# Tuning an antibody Fv against Brassica small ubiquitin-related modifier

The target is small ubiquitin-related modifier from Brassica.

Target sequence (residues named without a prefix): MVSSSTTISVSCASKKSRSPKPQKKITVKVKTQQGGEEDVYKLGYGTHLNKLMQAYCTKRNLDEGTVRFIFGKKQLKPRSTPAQLKMKEGDVIDIVTDQDGA

Starting Fv (H: for heavy and L: for light, each chain numbered sequentially): VH: EVQLVQSGAEVKKPGESLKISCKGSGYKSNIRVVGWVRQMPGKGLEWMGDIQFDKSKTTYSEKFKVQVTISADKSISTAYLQWSSLKASDTAMYYCARVLYPGGRGGYNGPYYWGQGTLVTVSS VL: DIVMTQTPLSLSVTPGQPASISCRSSQSLLNSDDENLLHWYLQKPGQSPQLLIYKAEYQRSGVPDRFSGSGSGTDFTLKISRVEAEDVGVYYCSQGTPSSVTFGQGTKVEIK

The predicted pose of the binder on its target:
């Protein structure tokens, strides 16, 4: 039986904003081009997406520099946020990992 | 997780041969590439070249193309840097480094993980 | 050959103050995938170099958030928002196009 998705909460846990403000959180899915398995992340609208990238690579035991994260045909920038990209609940980020370059 | 362990320091005389090693562990992908970087005393970093283990493909910078040989034994995950005849000007620190994107997709060709360095001293 | 030029070559910083290092390349480092092939390394005294920032702006995991990279094409900047004593050392930029790797001359950062 194929294993189900695992939800991982991602937060920018540093001192960040001067006061806690309510942040809308969304669920974002991350899919590989192979395997068909997806990971699910819950993160705030103001969270830098490199936190999701780092969490994914840690979970999957991947070198961060070998993985590209694609949303809307563009490679995600590390300081982009779901708010800036106007992401919606259940949006999908595609993963491209490098094949042997030689 | 990825670790690169280099062979110990060397003291040699001009004209002697030398082969230093860099053993890697914890590789996370099918791509196993090691580059070599020279740092002369008090100087900056100089790229020497790299080897792709599984393709047995070696790429050299022009400055080092005829001065050194880069090789590997993929069965023990070890890269080598070799001189057939050392010169005093070869005195330097030599680093190996794991390279993630050698000349291809993913965009960057350069060190991601570094070894601890091997000091080579060549003096008469 | 792509020439990498760092400025300044030396920098003395009061603890807690920001620092900024510039790196310029003789050719654009932007590849066909819209990636800048510019990387930043720190070599602390007596240590091997370590990667801080790759592809101009991606922070390596475990690198403090006070380090950030920016720029595109030929002009790039590494910023340290609040310099700490452990940040002393020599900072190198490098380009890593598929054909070659070259390093900048290095920028020595000291605490004054």
């Amino acid at each position: 039986m194929v294993s189900s998705s695992t939800t991982i909460s991602v937060s920018c846990a540093s001192k960040k904003s001067r006061s806690p403000k309510p942040q809308k959180k969304i669920t974002v899915k991350v899919k590989t081009q192979q395997g068909g398995e997806e990971d699910v992340y819950k993160l705030g609208y103001g969270t830098h997406l490199n936190k999701l990238m780092q969490a994914y690579c840690t979970k999957r035991n991947l070198d961060e520099g070998t993985v590209r994260f694609i949303f809307g045909k563009k490679q995600l920038k590390p300081r982009s946020t779901p708010a800036q990209l106007k992401m919606k609940e259940g949006d999908v980020i595609d993963i491209v990992t490098d094949q042997d370059g030689a | 997780e990825v670790q690169l362990v280099q062979s110990g320091a060397e003291v040699k005389k001009p004209g002697e041969s030398l082969k230093i090693s860099c053993k890697g562990s914890g590789y996370k992908s099918n791509i196993r590439v090691v580059g070599w970087v020279r740092q002369m005393p008090g100087k900056g970093l100089e790229w020497m070249g790299d080897i792709q283990f599984d393709k047995s493909k070696t790429t050299y910078s022009e400055k080092f193309k005829v001065q050194v040989t880069i090789s590997a034994d993929k069965s023990i995950s070890t890269a080598y840097l070799q001189w057939s005849s050392l010169k005093a000007s070869d005195t330097a620190m030599y680093y190996c480094a794991r390279v993630l994107y050698p000349g291809g997709r993913g965009g960057y060709n350069g060190p991601y993980y570094w070894g601890q360095g091997t000091l080579v001293t060549v003096s008469s | 050959d792509i020439v990498m030029t760092q400025t300044p070559l030396s920098l003395s910083v009061t603890p807690g103050q920001p620092a900024s290092i510039s790196c310029r390349s003789s050719q654009s480092l932007l590849n066909s995938d819209d990636e800048n092939l510019l990387h930043w390394y720190l070599q602390k005294p007596g240590q091997s170099p370590q990667l801080l920032i790759y592809k101009a702006e991606y922070q390596r995991s475990g690198v403090p958030d006070r380090f950030s990279g920016s720029g595109s094409g030929t002009d790039f900047t590494l910023k340290i928002s609040r310099v700490e004593a452990e940040d002393v050392g020599v900072y190198y930029c490098s380009q890593g196009t598929p054909s070659s790797v070259t390093f900048g001359q290095g920028t020595k950062v000291e605490i004054k």

All structures and binding effects here are computed predictions, with no experimental measurement behind them.

## L:Y54A

This variant scores below the starting design, which remains the reference, the best design so far. The framework tyrosine rests against E64 and G65, whereas alanine makes no lasting contact. Glycine leaves the target's backbone exposed, and a broad ring probably covers it better than a methyl group can.

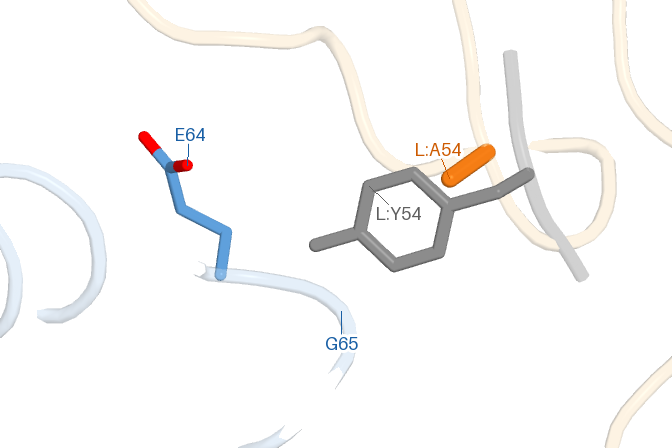
L:Y54A beside E64 and G65, with the old side chain gray, the new one orange and target residues blue. These views use one predicted model apiece and draw its polar contacts as dashes; the discussion ignores those that don't recur across predictions.

## L:Q59E

The swap is predicted to boost binding, and the variant becomes the reference. In CDR-L2, glutamine only grazes Q54 and E64. Glutamate forms a salt bridge with R79 and a hydrogen bond to N50, while its backbone bonds to N50 and Q54. The backbone of L:F67 also gains a hydrogen bond to R79, suggesting that the new charge helps position that arginine.

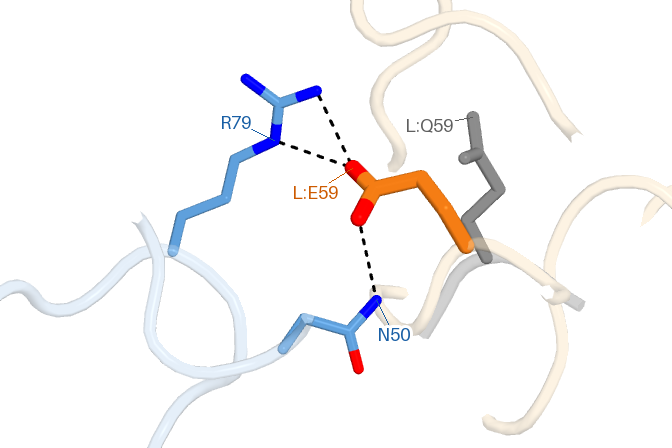
L:Q59E with target residues N50 and R79.

## H:Q52D + H:Y101I + H:G104K

This combination scores below the reference and is dropped. H:52, in CDR-H2, has no steady contact as either residue. In CDR-H3, isoleucine loses the tyrosine's packing on the target's G101, and lysine brushes A102 where glycine brushed G101. The salt bridge from H:K28 to D63 also disappears, but no single swap can be blamed.

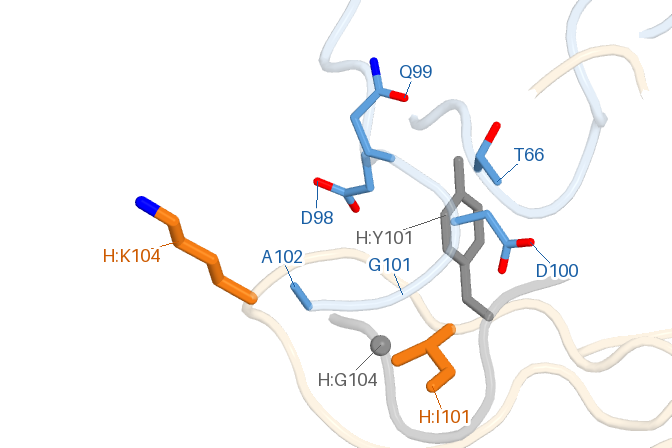
H:Y101I and H:G104K with T66 and the target's tail, D98 to A102.

## H:Y101I

Alone, this swap is predicted to be tolerated, and the reference stands. Isoleucine again gives up the contact with G101, so the ring's packing on the target's tail seems to contribute little.

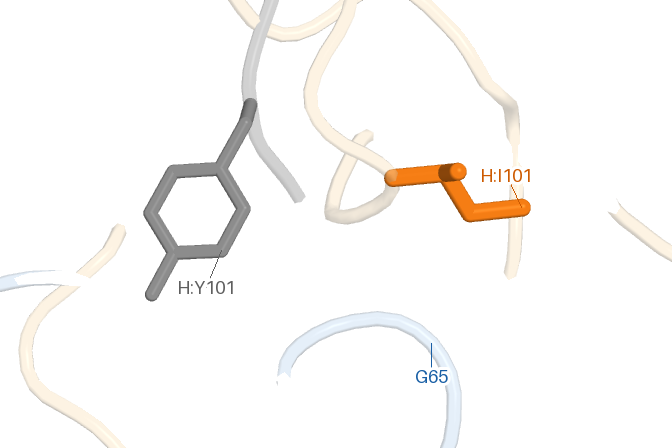
H:Y101I near G65, with the old binder laid onto the new pose.

## H:G104K

The variant scores level with the reference and is not kept. Glycine's glancing contact with G101 goes, and lysine finds no steady partner. Since both CDR-H3 swaps are neutral alone, the earlier triple's setback may come from H:Q52D or from the combination.

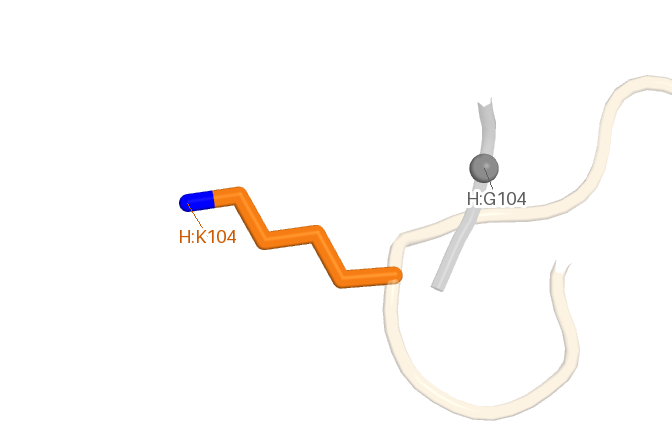
H:G104K, with the old binder laid onto the new pose and no target residue near enough to draw.

## H:I31K + H:L100K + H:P102Y

Together these swaps are predicted to be severely damaging. In CDR-H1, H:K31 merely skims the tail, much as isoleucine did. In CDR-H3, H:K100 gains a salt bridge to D63 but loses leucine's packing on T66, while H:Y102 lies against G65 where proline grazed G101.

Elsewhere, H:K28 leaves L62 and H:Y113 loses its hydrogen bond to D63. Removing a rigid proline and charging a hydrophobic position may disturb the loop, although the effects cannot be separated.

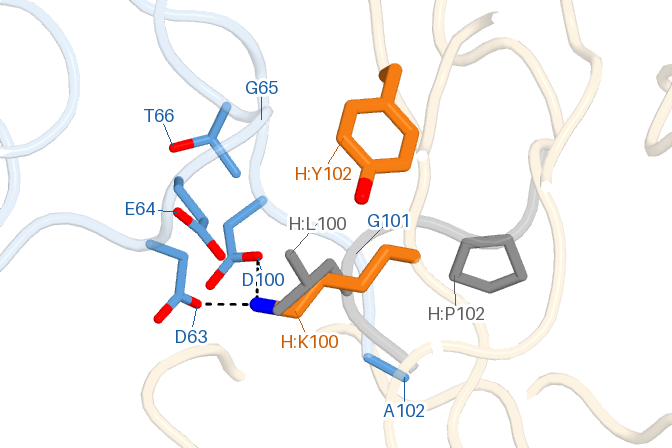
H:L100K and H:P102Y with D63 to T66 and D100 to A102.

## H:Q52D + H:Y101R + L:E59Q

This set is predicted to diminish binding. H:D52 has no steady partner, and H:R101 trades packing on G101 for faint contact with D98 and D100. Restoring glutamine at L:59 keeps the backbone bonds to N50 and Q54 but removes the side-chain bond to N50, the R79 salt bridge and the L:F67 bond. That fits a useful role for glutamate, though the heavy-chain swaps may contribute.

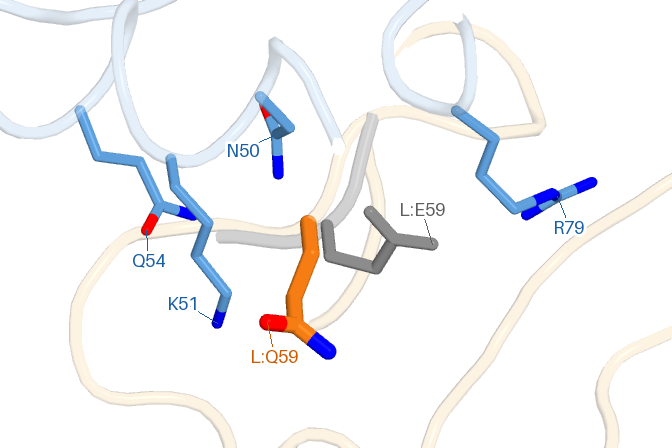
L:E59Q among N50, K51, Q54 and R79.

## L:Y54S

Serine scores far below the reference. Packing on E64 and G65 vanishes and the binder shifts. H:Y27 now meets D63, H:Y112 meets G65 and L:K55 bonds to Q75, while H:K28 loses its hold on L62 and D63. Both small replacements fare worse than tyrosine, suggesting that its ring helps seat the binder.

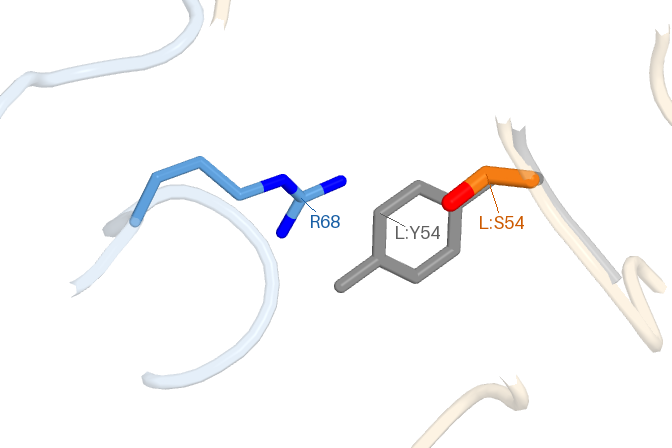
L:Y54S near R68, with the old binder laid onto the new pose.

## H:K28H

This CDR-H1 swap is predicted to be damaging. Lysine lies along N61, L62 and D63 and forms a salt bridge with the aspartate. Histidine still packs against N61 and L62 but offers D63 only a hydrogen bond. Being shorter and mostly uncharged, it probably suits this acidic loop less well.

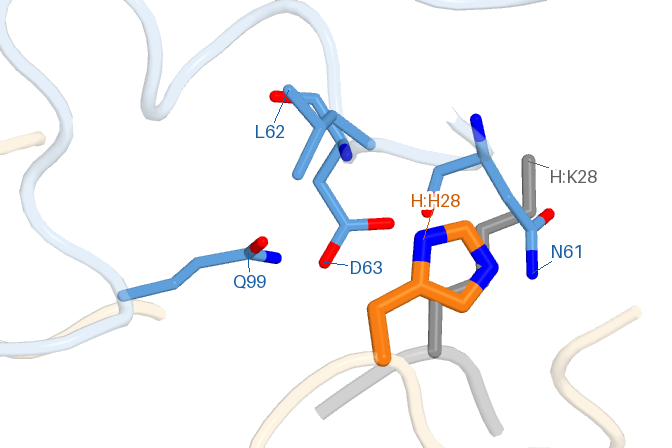
H:K28H with N61, L62, D63 and Q99.

## H:V33Y + H:Y101I + H:Y112N

The trio is predicted to be advantageous, and all three swaps enter the reference. H:33, in CDR-H1, has no steady target contact before or after. In CDR-H3, H:I101 loses the packing on G101, and H:N112 exchanges a hydrogen bond to the E64 backbone for a light touch on D63.

D63 also loses its salt bridge with H:K28 and its hydrogen bond with H:Y113, so neither appears indispensable. These contacts do not explain the gain.

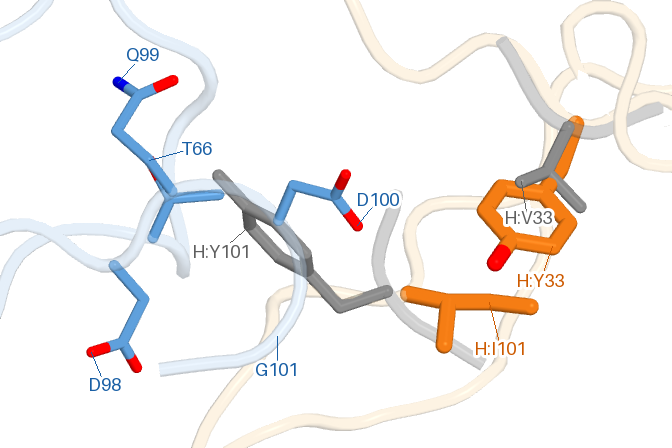
H:Y101I and H:V33Y with T66 and D98 to G101.

## H:S29I

The variant falls below the new reference. Serine in CDR-H1 grazes Q99, whereas isoleucine packs against D63, and neighboring H:K28 loses its own packing there. The bulkier side chain may displace a better partner for the aspartate.

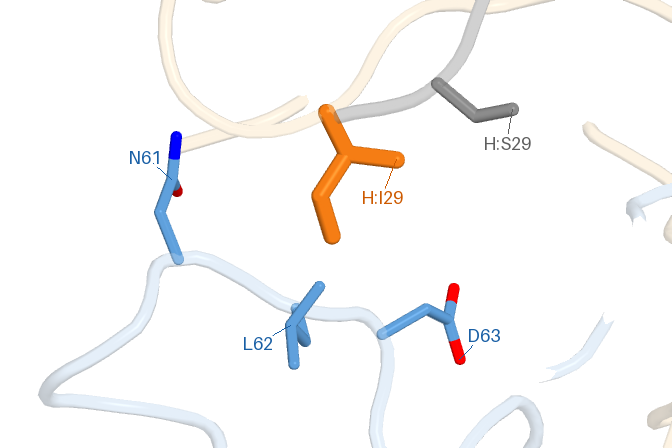
H:S29I near N61, L62 and D63, with the old binder laid onto the new pose.

## H:G104K

In this background the swap is again predicted to be tolerated, and is not adopted. Glycine has no steady contact and lysine only brushes D98, apparently too loosely for the opposite charges to matter.

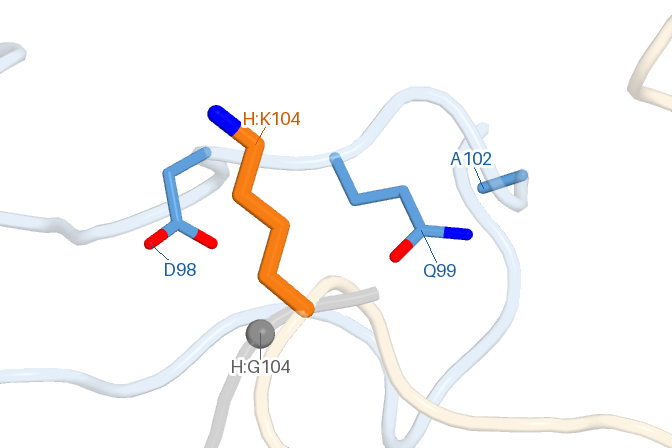
H:G104K with D98, Q99 and A102.

## H:Q52D + H:G104K + L:E35D

Predicted binding is essentially unchanged, so the reference stays. Neither heavy-chain position engages the target before or after. In CDR-L1, aspartate preserves glutamate's hydrogen bond to Q75 despite being one carbon shorter.

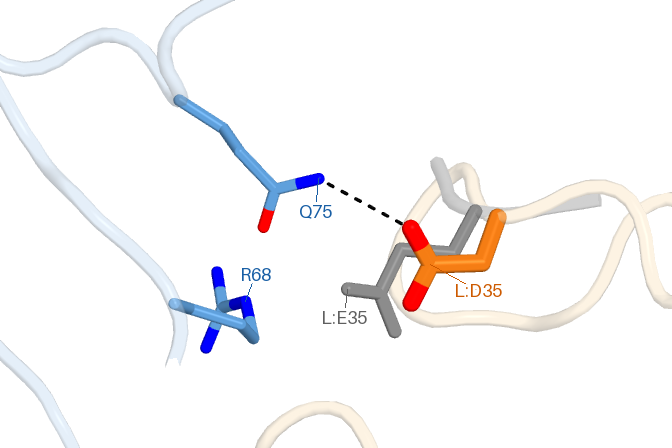
L:E35D with R68 and Q75.

## H:V99T + H:P102L + L:D34G

This variant scores far below the reference and cannot be placed reliably on the target. Beforehand, H:P102 rests on T66, while H:V99 in CDR-H3 and L:D34 in CDR-L1 lack steady contacts. Losing proline and adding glycine could loosen both loops. Both variants that replace this proline fare badly, but neither isolates it.

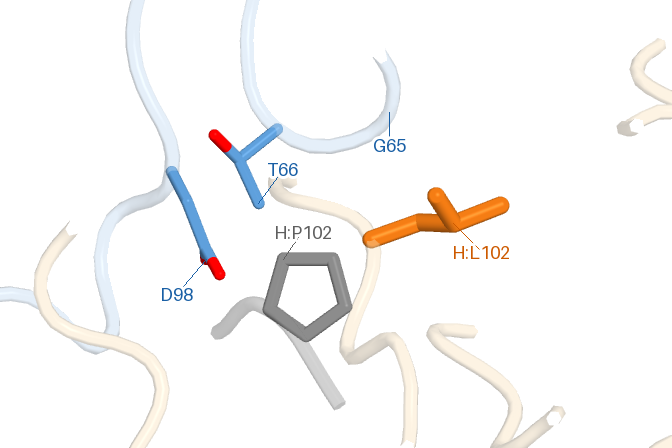
H:P102L with G65, T66 and D98.

## L:R60L

Leucine is predicted to diminish binding sharply, leaving no trustworthy pose. The CDR-L2 arginine only skims Q54 and E64, so direct contacts do not account for the loss. It may instead support the shape or charge balance of its loop.

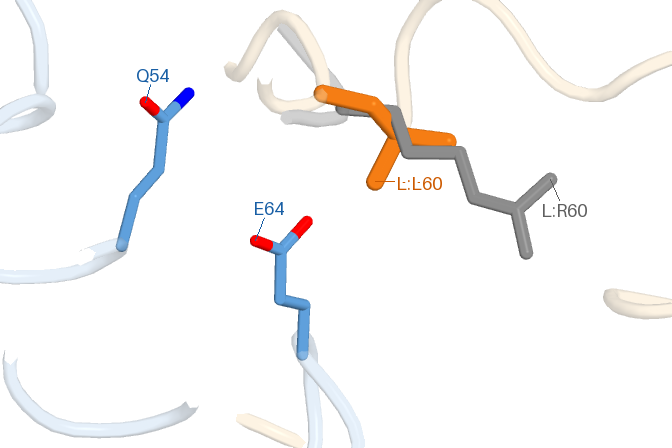
L:R60L near Q54 and E64, with the variant laid onto the earlier design's pose.

## L:Y58R

The swap is predicted to be highly damaging. This CDR-L2 tyrosine packs against M53 and P78 and hydrogen-bonds to Q75, while the arginine variant has no dependable placement. A flexible, charged side chain is probably a poor substitute for a ring on this nonpolar patch, especially beside K77.

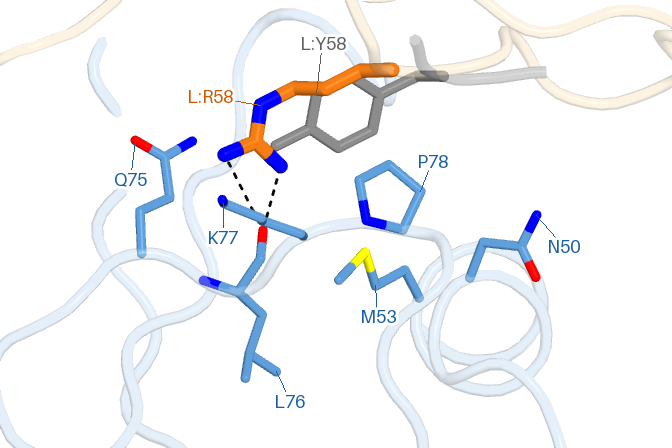
L:Y58R with N50, M53 and Q75 to P78.

## L:E35D

By itself, this swap scores about even with the reference and is not carried forward. The hydrogen bond to Q75 persists, suggesting that either acid can reach. Elsewhere, L:R82 approaches the like-charged K16 without evident cost.

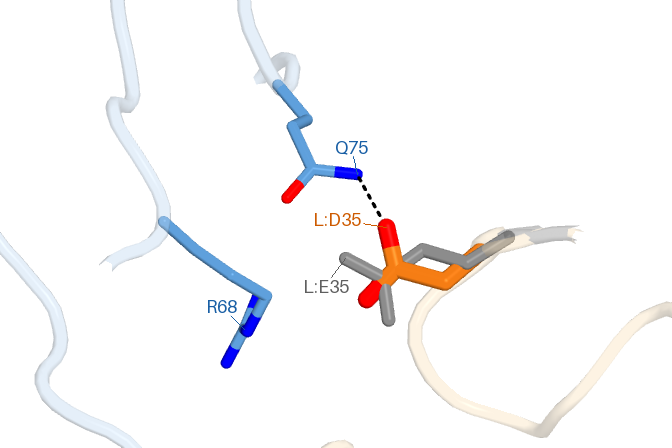
L:E35D beside R68 and Q75.

## The resulting design and what the target favors

The best design carries L:Q59E + H:V33Y + H:Y101I + H:Y112N. It scores far above the start and has a confidently predicted interface.

Final sequence: VH: EVQLVQSGAEVKKPGESLKISCKGSGYKSNIRYVGWVRQMPGKGLEWMGDIQFDKSKTTYSEKFKVQVTISADKSISTAYLQWSSLKASDTAMYYCARVLIPGGRGGYNGPNYWGQGTLVTVSS VL: DIVMTQTPLSLSVTPGQPASISCRSSQSLLNSDDENLLHWYLQKPGQSPQLLIYKAEYERSGVPDRFSGSGSGTDFTLKISRVEAEDVGVYYCSQGTPSSVTFGQGTKVEIK

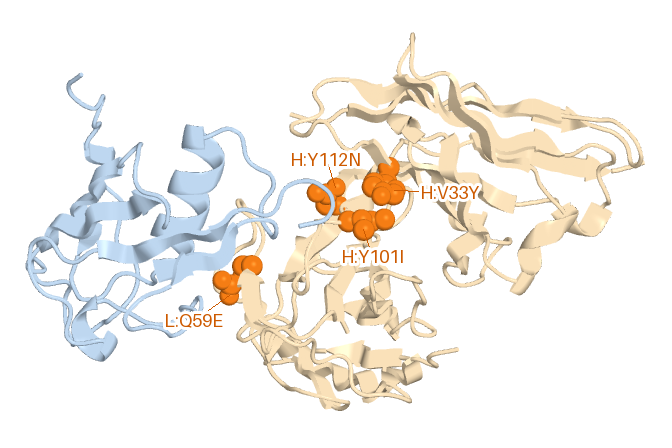
The final complex, with the target pale blue, the binder pale orange and side chains that differ from the start as orange spheres.

The predictions favor an interface built around CDR-L2 and its neighboring framework. Acids meet the target's basic residues: L:E59 pairs with R79, L:E57 with K77 and L:D65 with K51, though only the first is probed by swaps. Tyrosines suit L:54, over E64 and G65, and L:58, against M53 and P78. L:K55 and L:S61 add hydrogen bonds to G65 and E64, respectively, and either acid at L:35 serves Q75.

On the heavy chain, the predictions favor long, basic side chains around D63, where H:K28 packs and H:R98 forms a salt bridge, with nonpolar H:L100 and H:P102 against T66. Contacts from H:101 and H:104 to the target's tail appear dispensable.

They disfavor small residues at L:54, arginine at L:58, leucine in place of L:R60, histidine at H:28 and isoleucine at H:29. More tentatively, they also argue against replacing H:P102.